# Mutational analysis of a nanobody designed against a Hyphomicrobiales DNA-packaging protein

Target, a DNA-packaging protein from Hyphomicrobiales (possibly a single domain of it): MTALTDFKGQLNITDDEADDAVLTRMITDALDHTGSAIGADAQLSYDELPGGLRRAVLMLAAHFFENREAVLVGVGTNELPFGYADLIAPHRKWVF

Starting nanobody, numbered sequentially along the chain: EVQLVESGGGLVQAGGSLRLSCVASGITISNEQMAWYRQPPGNERDWVATIRGSRTLYADSVKGRFTVSRDNAKNTLYLQMNSLEPEDTATYYCWDLKYQIWGQGTLVTVSS

Folding the sequences together gives this model.
């Protein structure tokens, strides 16, 4: 799927550096998080996203990948990646 | 069954103007956050403008040249495009945030 290929390119890794199933879960989690962040009522599909949201999803998935070991040692991983909010802003539901 | 249908695209010379329309059915656009996106040939869909209520927001590349508006009586969203440049060539789509639906798109070609 285009998402997995794009993600591997974003991480600059080869097929033997990570399990495809693990990477796919990170993409799914990033899609779910981004959908909630923009206020979508429907599940996001990577192939249907505009370019800014695609980049946001890949950025967040890469954040999950880079911080997977930090979660194991209890370092705070709740922060969103720098620049993520700017990428999703045009697509977000506006608040009062 | 929510449906969005774009129209008004065509061939226009640089410096010209076009107005795109997006007719909605199955939703009442006065209650929605809606947007215009565009997809240049061989590229991804890029955000152009958003409207909700009386608030509007524009991408920097179109600010001052494009105006989003709506006619609630006709349930229609508009994009007025002025001072068109060849870089504005794209298929233009309207979009509804709540239902996450796209129209079929309308092609705008700006020639020099």
């Amino acid at each position: 799927m285009t998402a997995l290929t794009d993600f591997k390119g974003q991480l600059n890794i080869t097929d033997d550096e990570a399990d495809d199933a693990v990477l796919t879960r990170m993409i799914t989690d990033a899609l779910d998080h981004t959908g909630s962040a923009i206020g979508a009522d429907a599940q996001l599909s990577y192939d249907e996203l505009p370019g800014g949201l695609r980049r946001a999803v890949l950025m967040l998935a890469a954040h999950f990948f880079e911080n997977r070991e930090a979660v194991l040692v209890g370092v705070g991983t709740n922060e969103l990646p720098f620049g993520y909010a700017d990428l999703i802003a045009p697509h977000r539901k506006w608040v009062f | 069954e929510v449906q969005l249908v774009e129209s008004g695209g065509g061939l226009v010379q640089a410096g010209g103007s076009l107005r795109l329309s997006c007719v909605a059915s199955g939703i009442t656009i006065s209650n929605e956050q809606m947007a215009w996106y565009r997809q240049p040939p061989g590229n991804e869909r890029d955000w152009v403008a958003t409207i909700r209520g009386s608030r509007t927001l524009y991408a920097d590349s179109v600010k001052g040249r494009f105006t989003v508006s709506r006619d609630n009586a006709k349930n229609t969203l508009y994009l007025q495009m002025n001072s068109l440049e060849p870089e504005d060539t794209a298929t233009y789509y309207c979009w509804d945030l709540k239902y996450q639906i796209w129209g079929q798109g309308t092609l705008v070609t700006v020639s020099s």

All structures and effects on binding described here were computational predictions, and none was measured.

## 1. R52Y, L57F and L97M

The first mutant combined R52Y and L57F in the binder's CDR2 with L97M in CDR3. Predicted binding was diminished relative to the starting design. Neither sequence could be placed on the target with confidence, so the loss could not be traced to any contact or single mutation.

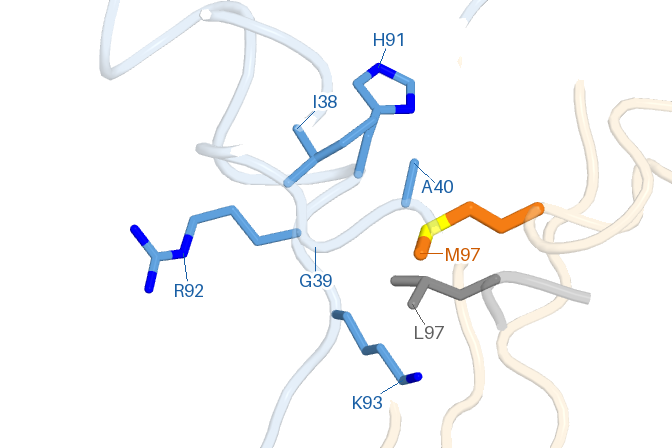
L97M is shown with target residues including Ile38, His91 and Lys93, with the old side chain in gray, the new one in orange and the target's residues in blue. Here and below, any dashes link polar atoms that lie close in one sampled model; a bond that most other predictions lack is treated as absent in the text.

## 2. L97K

L97K left the binder's predicted hold on the target looser than that of the starting design. The mutation replaced a hydrophobic CDR3 side chain with a flexible, positively charged one. The position of the binder remained uncertain, and no structural explanation was available.

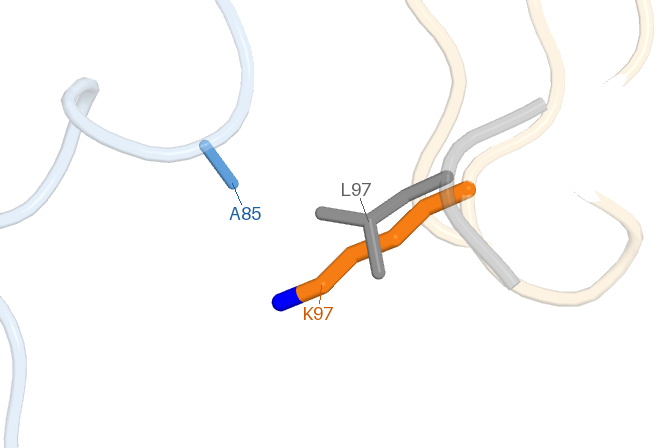
L97K is shown with target Ala85, the earlier binder being superimposed on the mutant's pose.

## 3. L97H, K98S and Q100E

With L97H, K98S and Q100E introduced together, predicted binding deteriorated relative to the starting design. These mutations made CDR3 more polar at position 97 and more negative overall. Again no reliable complex emerged, and their separate effects could not be resolved.

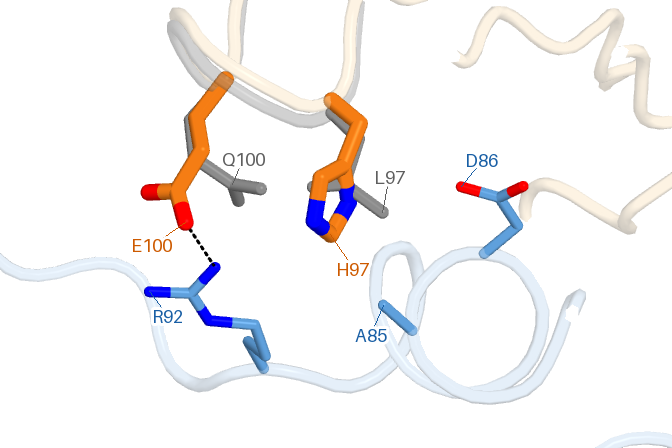
L97H and Q100E are shown with target Ala85, Asp86 and Arg92, the earlier binder being superimposed on the mutant's pose.

## 4. L97V

In the predictions, L97V appeared to compromise binding. Valine kept this CDR3 position hydrophobic while shortening the side chain, but the binding mode was still too uncertain to interpret. The starting sequence remained the best design so far.

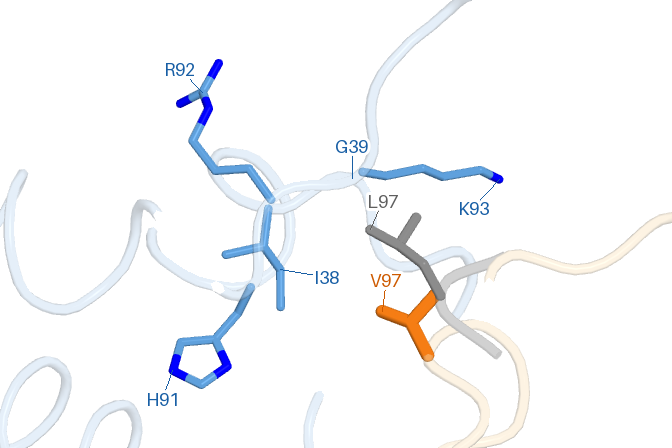
L97V is shown with target Ile38, Gly39, His91, Arg92 and Lys93.

## 5. K98E

The K98E mutant was predicted to bind more tightly than the starting design. With this charge reversal in CDR3, the binder adopted a well-defined position on the target for the first time. Its Glu98 formed a salt bridge with target Lys93, which the original lysine would probably have repelled. Glu98 also lay against target Asp41, a like charge, but the attraction apparently outweighed that cost. K98E was carried forward.

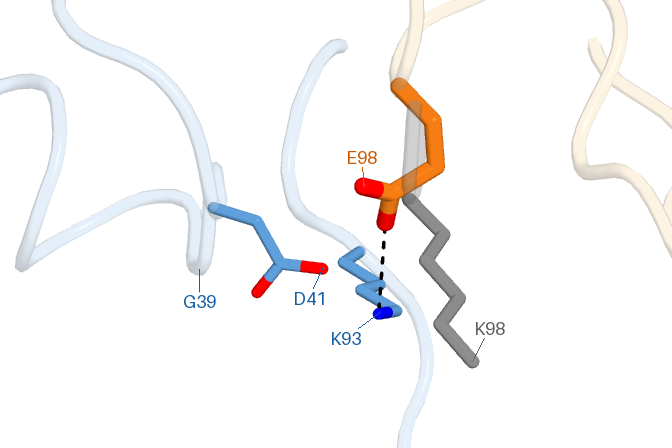
K98E is shown with target Gly39, Asp41 and Lys93.

## 6. T50Y

The next mutation examined was T50Y in CDR2. It diminished predicted binding compared with the best design so far. Binder Thr50 had rested against Trp94, in the target's C-terminal loop, whereas the tyrosine mutant could no longer be docked reliably. A large aromatic ring may not have fitted in the space beside the tryptophan.

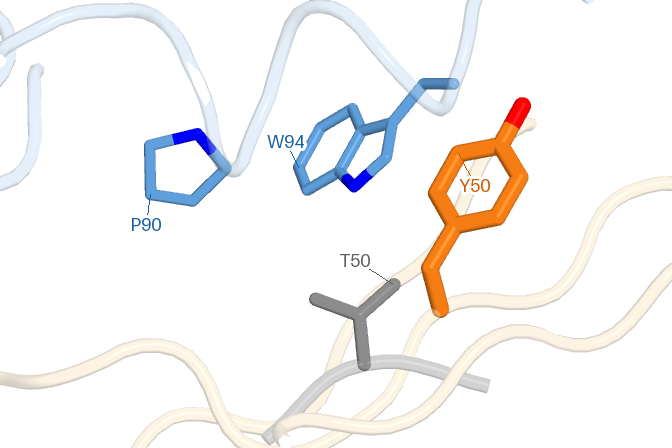
T50Y is shown with target Pro90 and Trp94.

## 7. R52Q

R52Q loosened the modelled hold of the binder on the target. Arg52 in CDR2 had hydrogen-bonded to the backbone of target Trp94 and packed against both Trp94 and Phe96. With glutamine, the complex became uncertain. Although glutamine can also donate hydrogen bonds, it probably lacked the reach and the flat, charged group that suit arginine to aromatic neighbours.

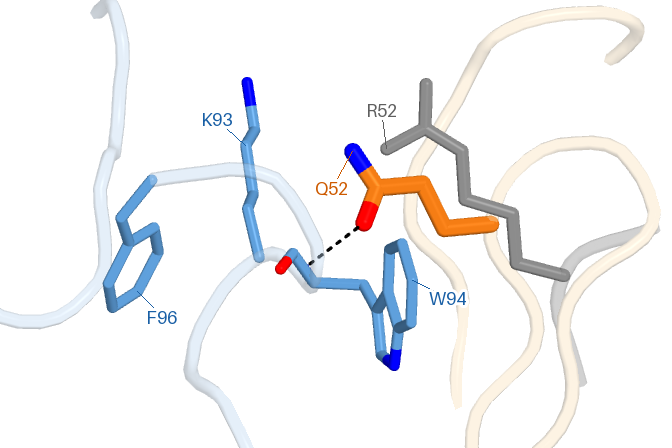
R52Q is shown with target Lys93, Trp94 and Phe96.

## 8. T50I

Relative to the best design so far, predicted binding deteriorated sharply with T50I. The threonine's contact with target Trp94 gave way to an ill-defined binding mode. Isoleucine retains the branching of threonine but is larger and has no hydroxyl. Together with T50Y, this suggested that CDR2 position 50 tolerated added bulk poorly, even beside a hydrophobic partner.

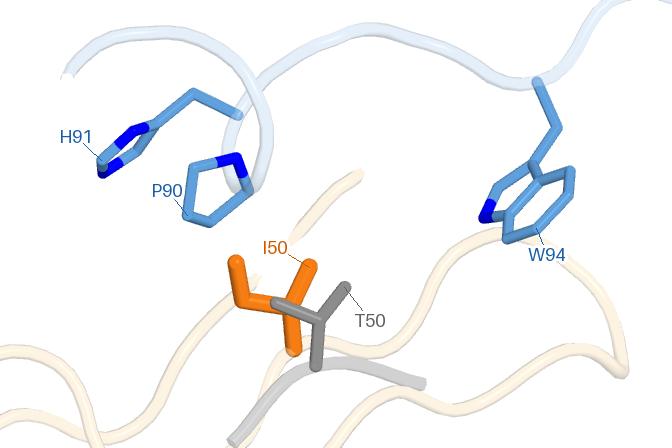
T50I is shown with target Pro90, His91 and Trp94.

## 9. T50S, I51V and L97I

The combination of T50S and I51V in CDR2 with L97I in CDR3 appeared to boost binding in the predictions. Binder Ser50 kept the contact with target Trp94, which Val51, like the isoleucine before it, only grazed. Whereas Leu97 had packed against target Lys93 alone, Ile97 also reached the hydrophobic Ile38 and Leu44. Binder Glu98 gained packing against target Ala40 and Lys93.

The fuller packing of CDR3 was a plausible source of the gain, although this mutant did not separate the mutations. All three were carried forward.

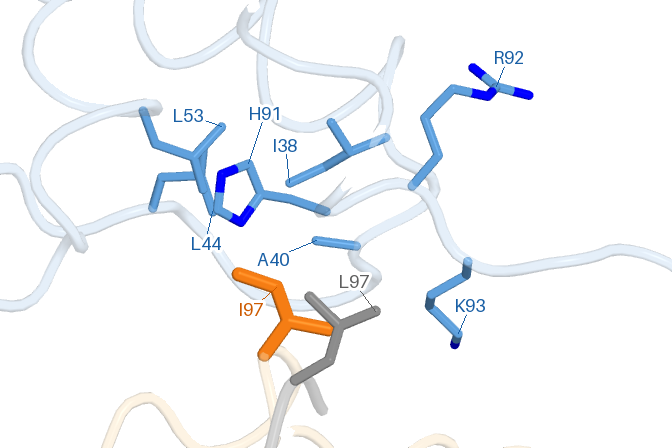
L97I is shown with target residues including Ile38, Leu44 and Lys93.

## 10. T56I

The T56I mutant was expected to bind more loosely than the best design so far. Thr56 in CDR2 had made only marginal contact with target Trp94, and isoleucine made no consistent contact. Elsewhere, binder Arg52 lost its packing against target Phe96, and binder Glu98 against target Ala40. The effect therefore seemed indirect, perhaps arising from a shift in the loop.

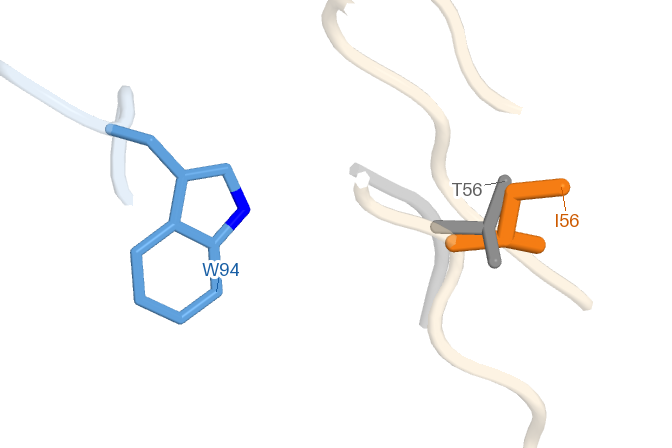
T56I is shown with target Trp94.

## 11. E32L

E32L was examined in CDR1, and it greatly enhanced predicted binding. Neither the glutamate nor the leucine made a persistent contact with the target, so the contacts did not explain the gain. Removing the charge or adding a hydrophobic side chain might have helped to position the neighbouring binder residue Gln33, but this remained conjecture. The mutant became the best design so far.

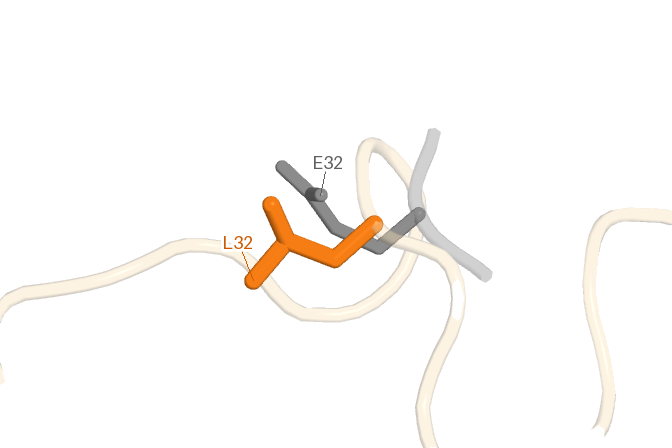
E32L is shown alone, with no target residue close enough to be drawn.

## 12. V51A, R55H and Q100I

V51A and R55H in CDR2, together with Q100I in CDR3, left the predicted hold on the target much looser. Binder Ala51 still brushed target Trp94, and His55 kept the arginine's packing against target Trp94 and Phe96. Binder Gln100, however, had hydrogen-bonded to the backbone of target Gln43 and Ser45 and packed against Leu44. Isoleucine, whose side chain cannot form such bonds, lay against target Ala40 and Ala42 instead.

Binder Trp95 also lost target Leu49 and Pro50, and binder Ile97 lost target Leu44, although framework Arg45 gained contact with target Pro50. The pattern suggested that CDR3 had lost a polar anchor, but Q100I was not tested alone.

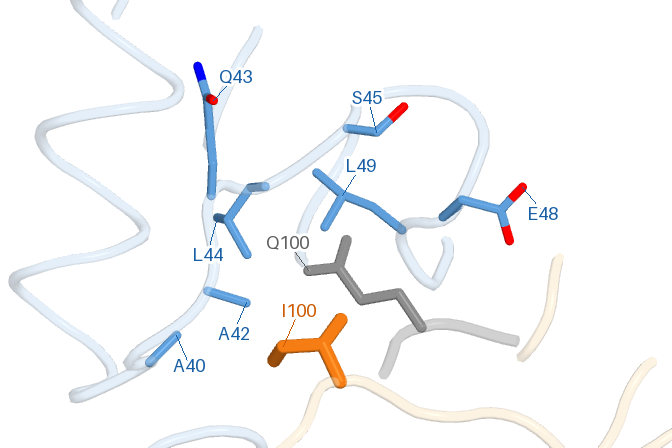
Q100I is shown with target residues including Ala40, Ala42, Gln43, Leu44 and Ser45.

## 13. L57Y

Compared with the best design so far, computed binding deteriorated with L57Y. Leu57 in CDR2 had packed against target Trp94, but tyrosine found no stable partner, and binder Gln33, Ser50 and Arg55 also lost their packing against that tryptophan. A new salt bridge from binder Glu44 to target Arg55 and a contact between binder Arg52 and target Lys93 did not compensate. The larger ring probably disturbed the cluster of side chains around Trp94.

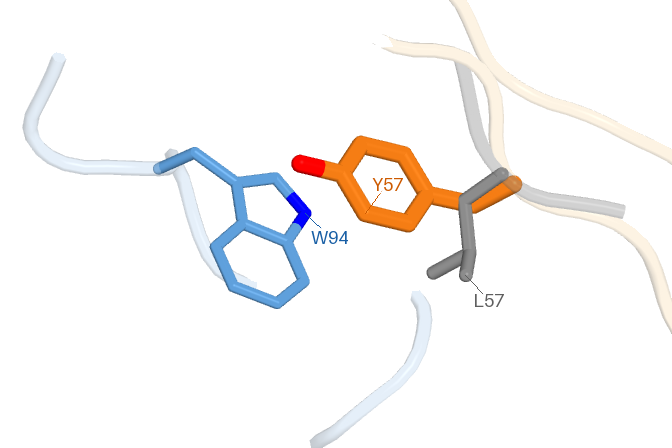
L57Y is shown with target Trp94.

## 14. S50A, T56A and I97L

In the models, S50A and T56A in CDR2, combined with I97L in CDR3, appeared to compromise binding severely. Binder Ser50 had packed against target Trp94, Thr56 had grazed it, and Ile97 had contacted target Ile38, Leu44 and Lys93. The mutant had no dependable binding mode. Because it removed CDR2 hydroxyl groups and reshaped CDR3 at once, no single cause could be assigned.

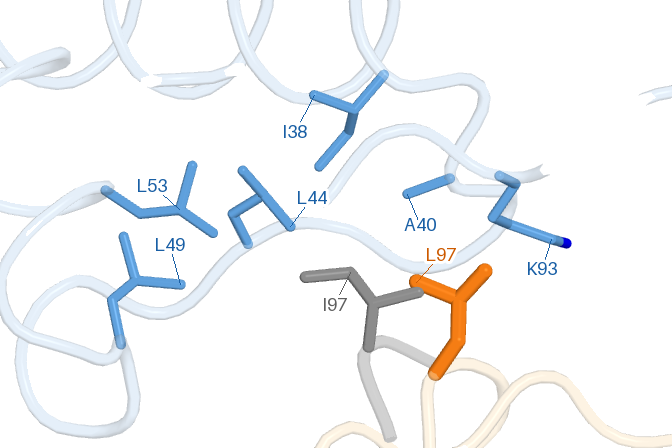
I97L is shown with target residues including Ile38, Leu44 and Lys93, the mutant being superimposed on the earlier design's pose.

## 15. I97L

With I97L alone, the binder was predicted to bind more loosely than the best design so far. Leucine kept the contact with target Ile38 and added Ala40, but lost Leu44 and Lys93. Binder Glu98 also lost its packing against target Ala40 and Lys93.

Since leucine and isoleucine are isomers, shape probably decided the result. Branching near the backbone did not seem sufficient, as the shorter valine had fared poorly in the starting design. The loss was milder than in mutant 14, implying that one or both alanine mutations had contributed there.

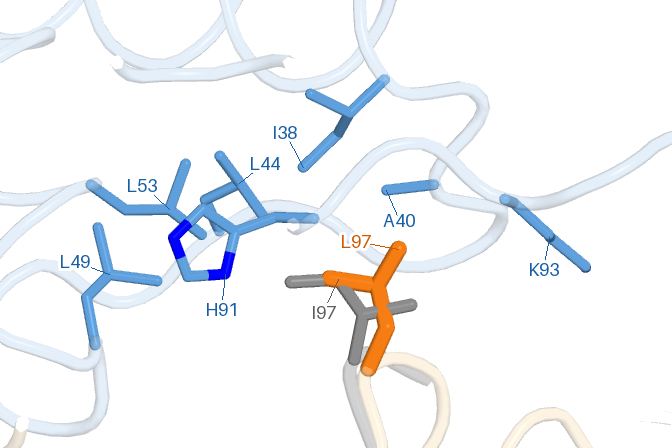
I97L is shown with target residues including Ile38, Ala40, Leu44 and Lys93.

## 16. L57V

L57V was examined next, and predicted binding was essentially unaffected. Valine packed against target Trp94 as leucine had done. In contrast to tyrosine, a smaller aliphatic side chain thus seemed to be accommodated at this CDR2 position. The mutation offered no clear advantage, and Leu57 was retained.

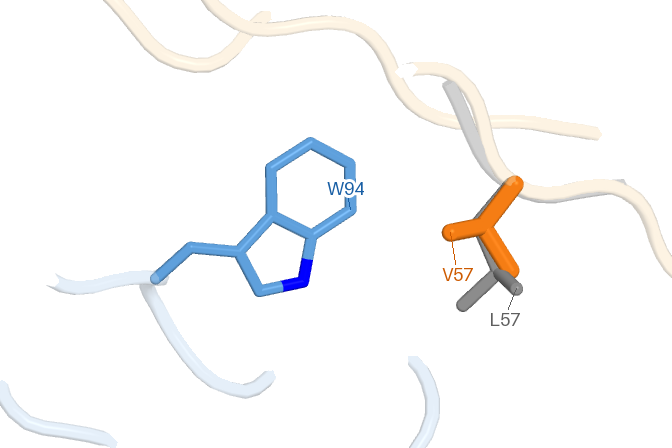
L57V is shown with target Trp94.

## 17. Q33L, R52Y and L57F

Q33L in CDR1, with R52Y and L57F in CDR2, left the modelled hold on the target far looser. Binder Gln33 had hydrogen-bonded to the backbone of target Arg92 and Trp94 and packed against Lys93 and Trp94; leucine kept only the Lys93 contact. Binder Tyr52 likewise touched only Lys93, having lost the arginine's hydrogen bond and its packing against target Trp94 and Phe96. Phe57 made no lasting contact.

Binder Ser50, Arg55 and Ile97 lost their packing against target Trp94, Phe96 and Lys93, respectively, while binder Asp46 gained a salt bridge with target Arg55. The binder seemed to have largely released the target's C-terminal loop, although the share of each mutation was unknown.

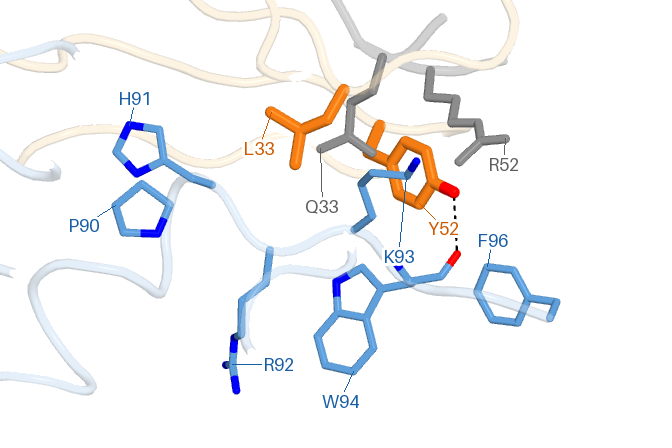
Q33L and R52Y are shown with target residues including Arg92, Lys93, Trp94 and Phe96.

## The final design and the preferences of the target

Mutant 11 was the best design overall, carrying E32L, T50S, I51V, L97I and K98E. Its interface was modelled with confidence, and its predicted binding was far stronger than that of the starting design.

Final sequence: EVQLVESGGGLVQAGGSLRLSCVASGITISNLQMAWYRQPPGNERDWVASVRGSRTLYADSVKGRFTVSRDNAKNTLYLQMNSLEPEDTATYYCWDIEYQIWGQGTLVTVSS

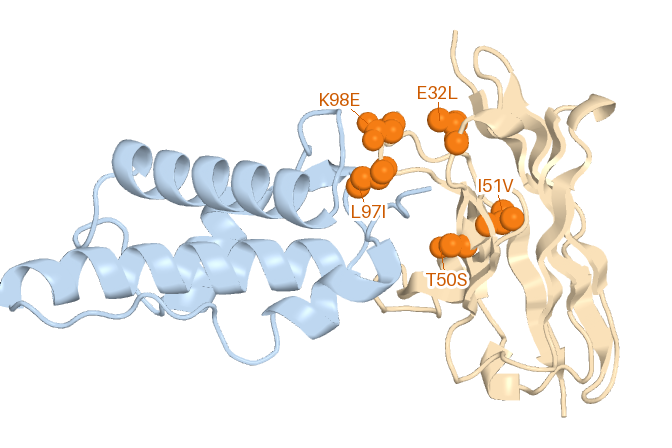
The whole final complex is shown with the target in pale blue, the binder in pale orange and the side chains that differ from the start as orange spheres.

Around the target's C-terminal loop, the predictions favored side chains that combined packing with backbone hydrogen bonds. Binder Gln33 bonded to target Arg92 and Trp94, and binder Arg52 to Trp94, while Arg52 and binder Arg55 lay against Trp94 and Phe96. Beside them, the preferred residues were a small serine or threonine at binder position 50, threonine at 56, and leucine or valine at 57. Leucine was strongly favored over glutamate at 32, for reasons the contacts did not reveal.

In CDR3, the predictions favored isoleucine at 97, against target Ile38, Leu44 and Lys93. They also favored glutamate at 98, which paired with target Lys93 and, in the final model, hydrogen-bonded to the backbone of Asp41 and Ala42. Gln100 appeared worth keeping for its bonds to the backbone of target Gln43 and Ser45.

The rest of the interface came from binder Trp95 and framework residues Tyr37, Glu44, Arg45, Trp47 and Trp102, which covered target Glu48 to Gly51, Pro90 and His91. These mostly aromatic positions were never mutated, so their preferences remained untested.

The predictions disfavored bulk at binder position 50, aromatic rings at 57, replacement of Arg52 or Thr56, and lysine at 98. With less certainty, since these mutations were made only in combination, they also disfavored exchanging the hydrogen-bonding glutamines at 33 and 100 for hydrophobic residues.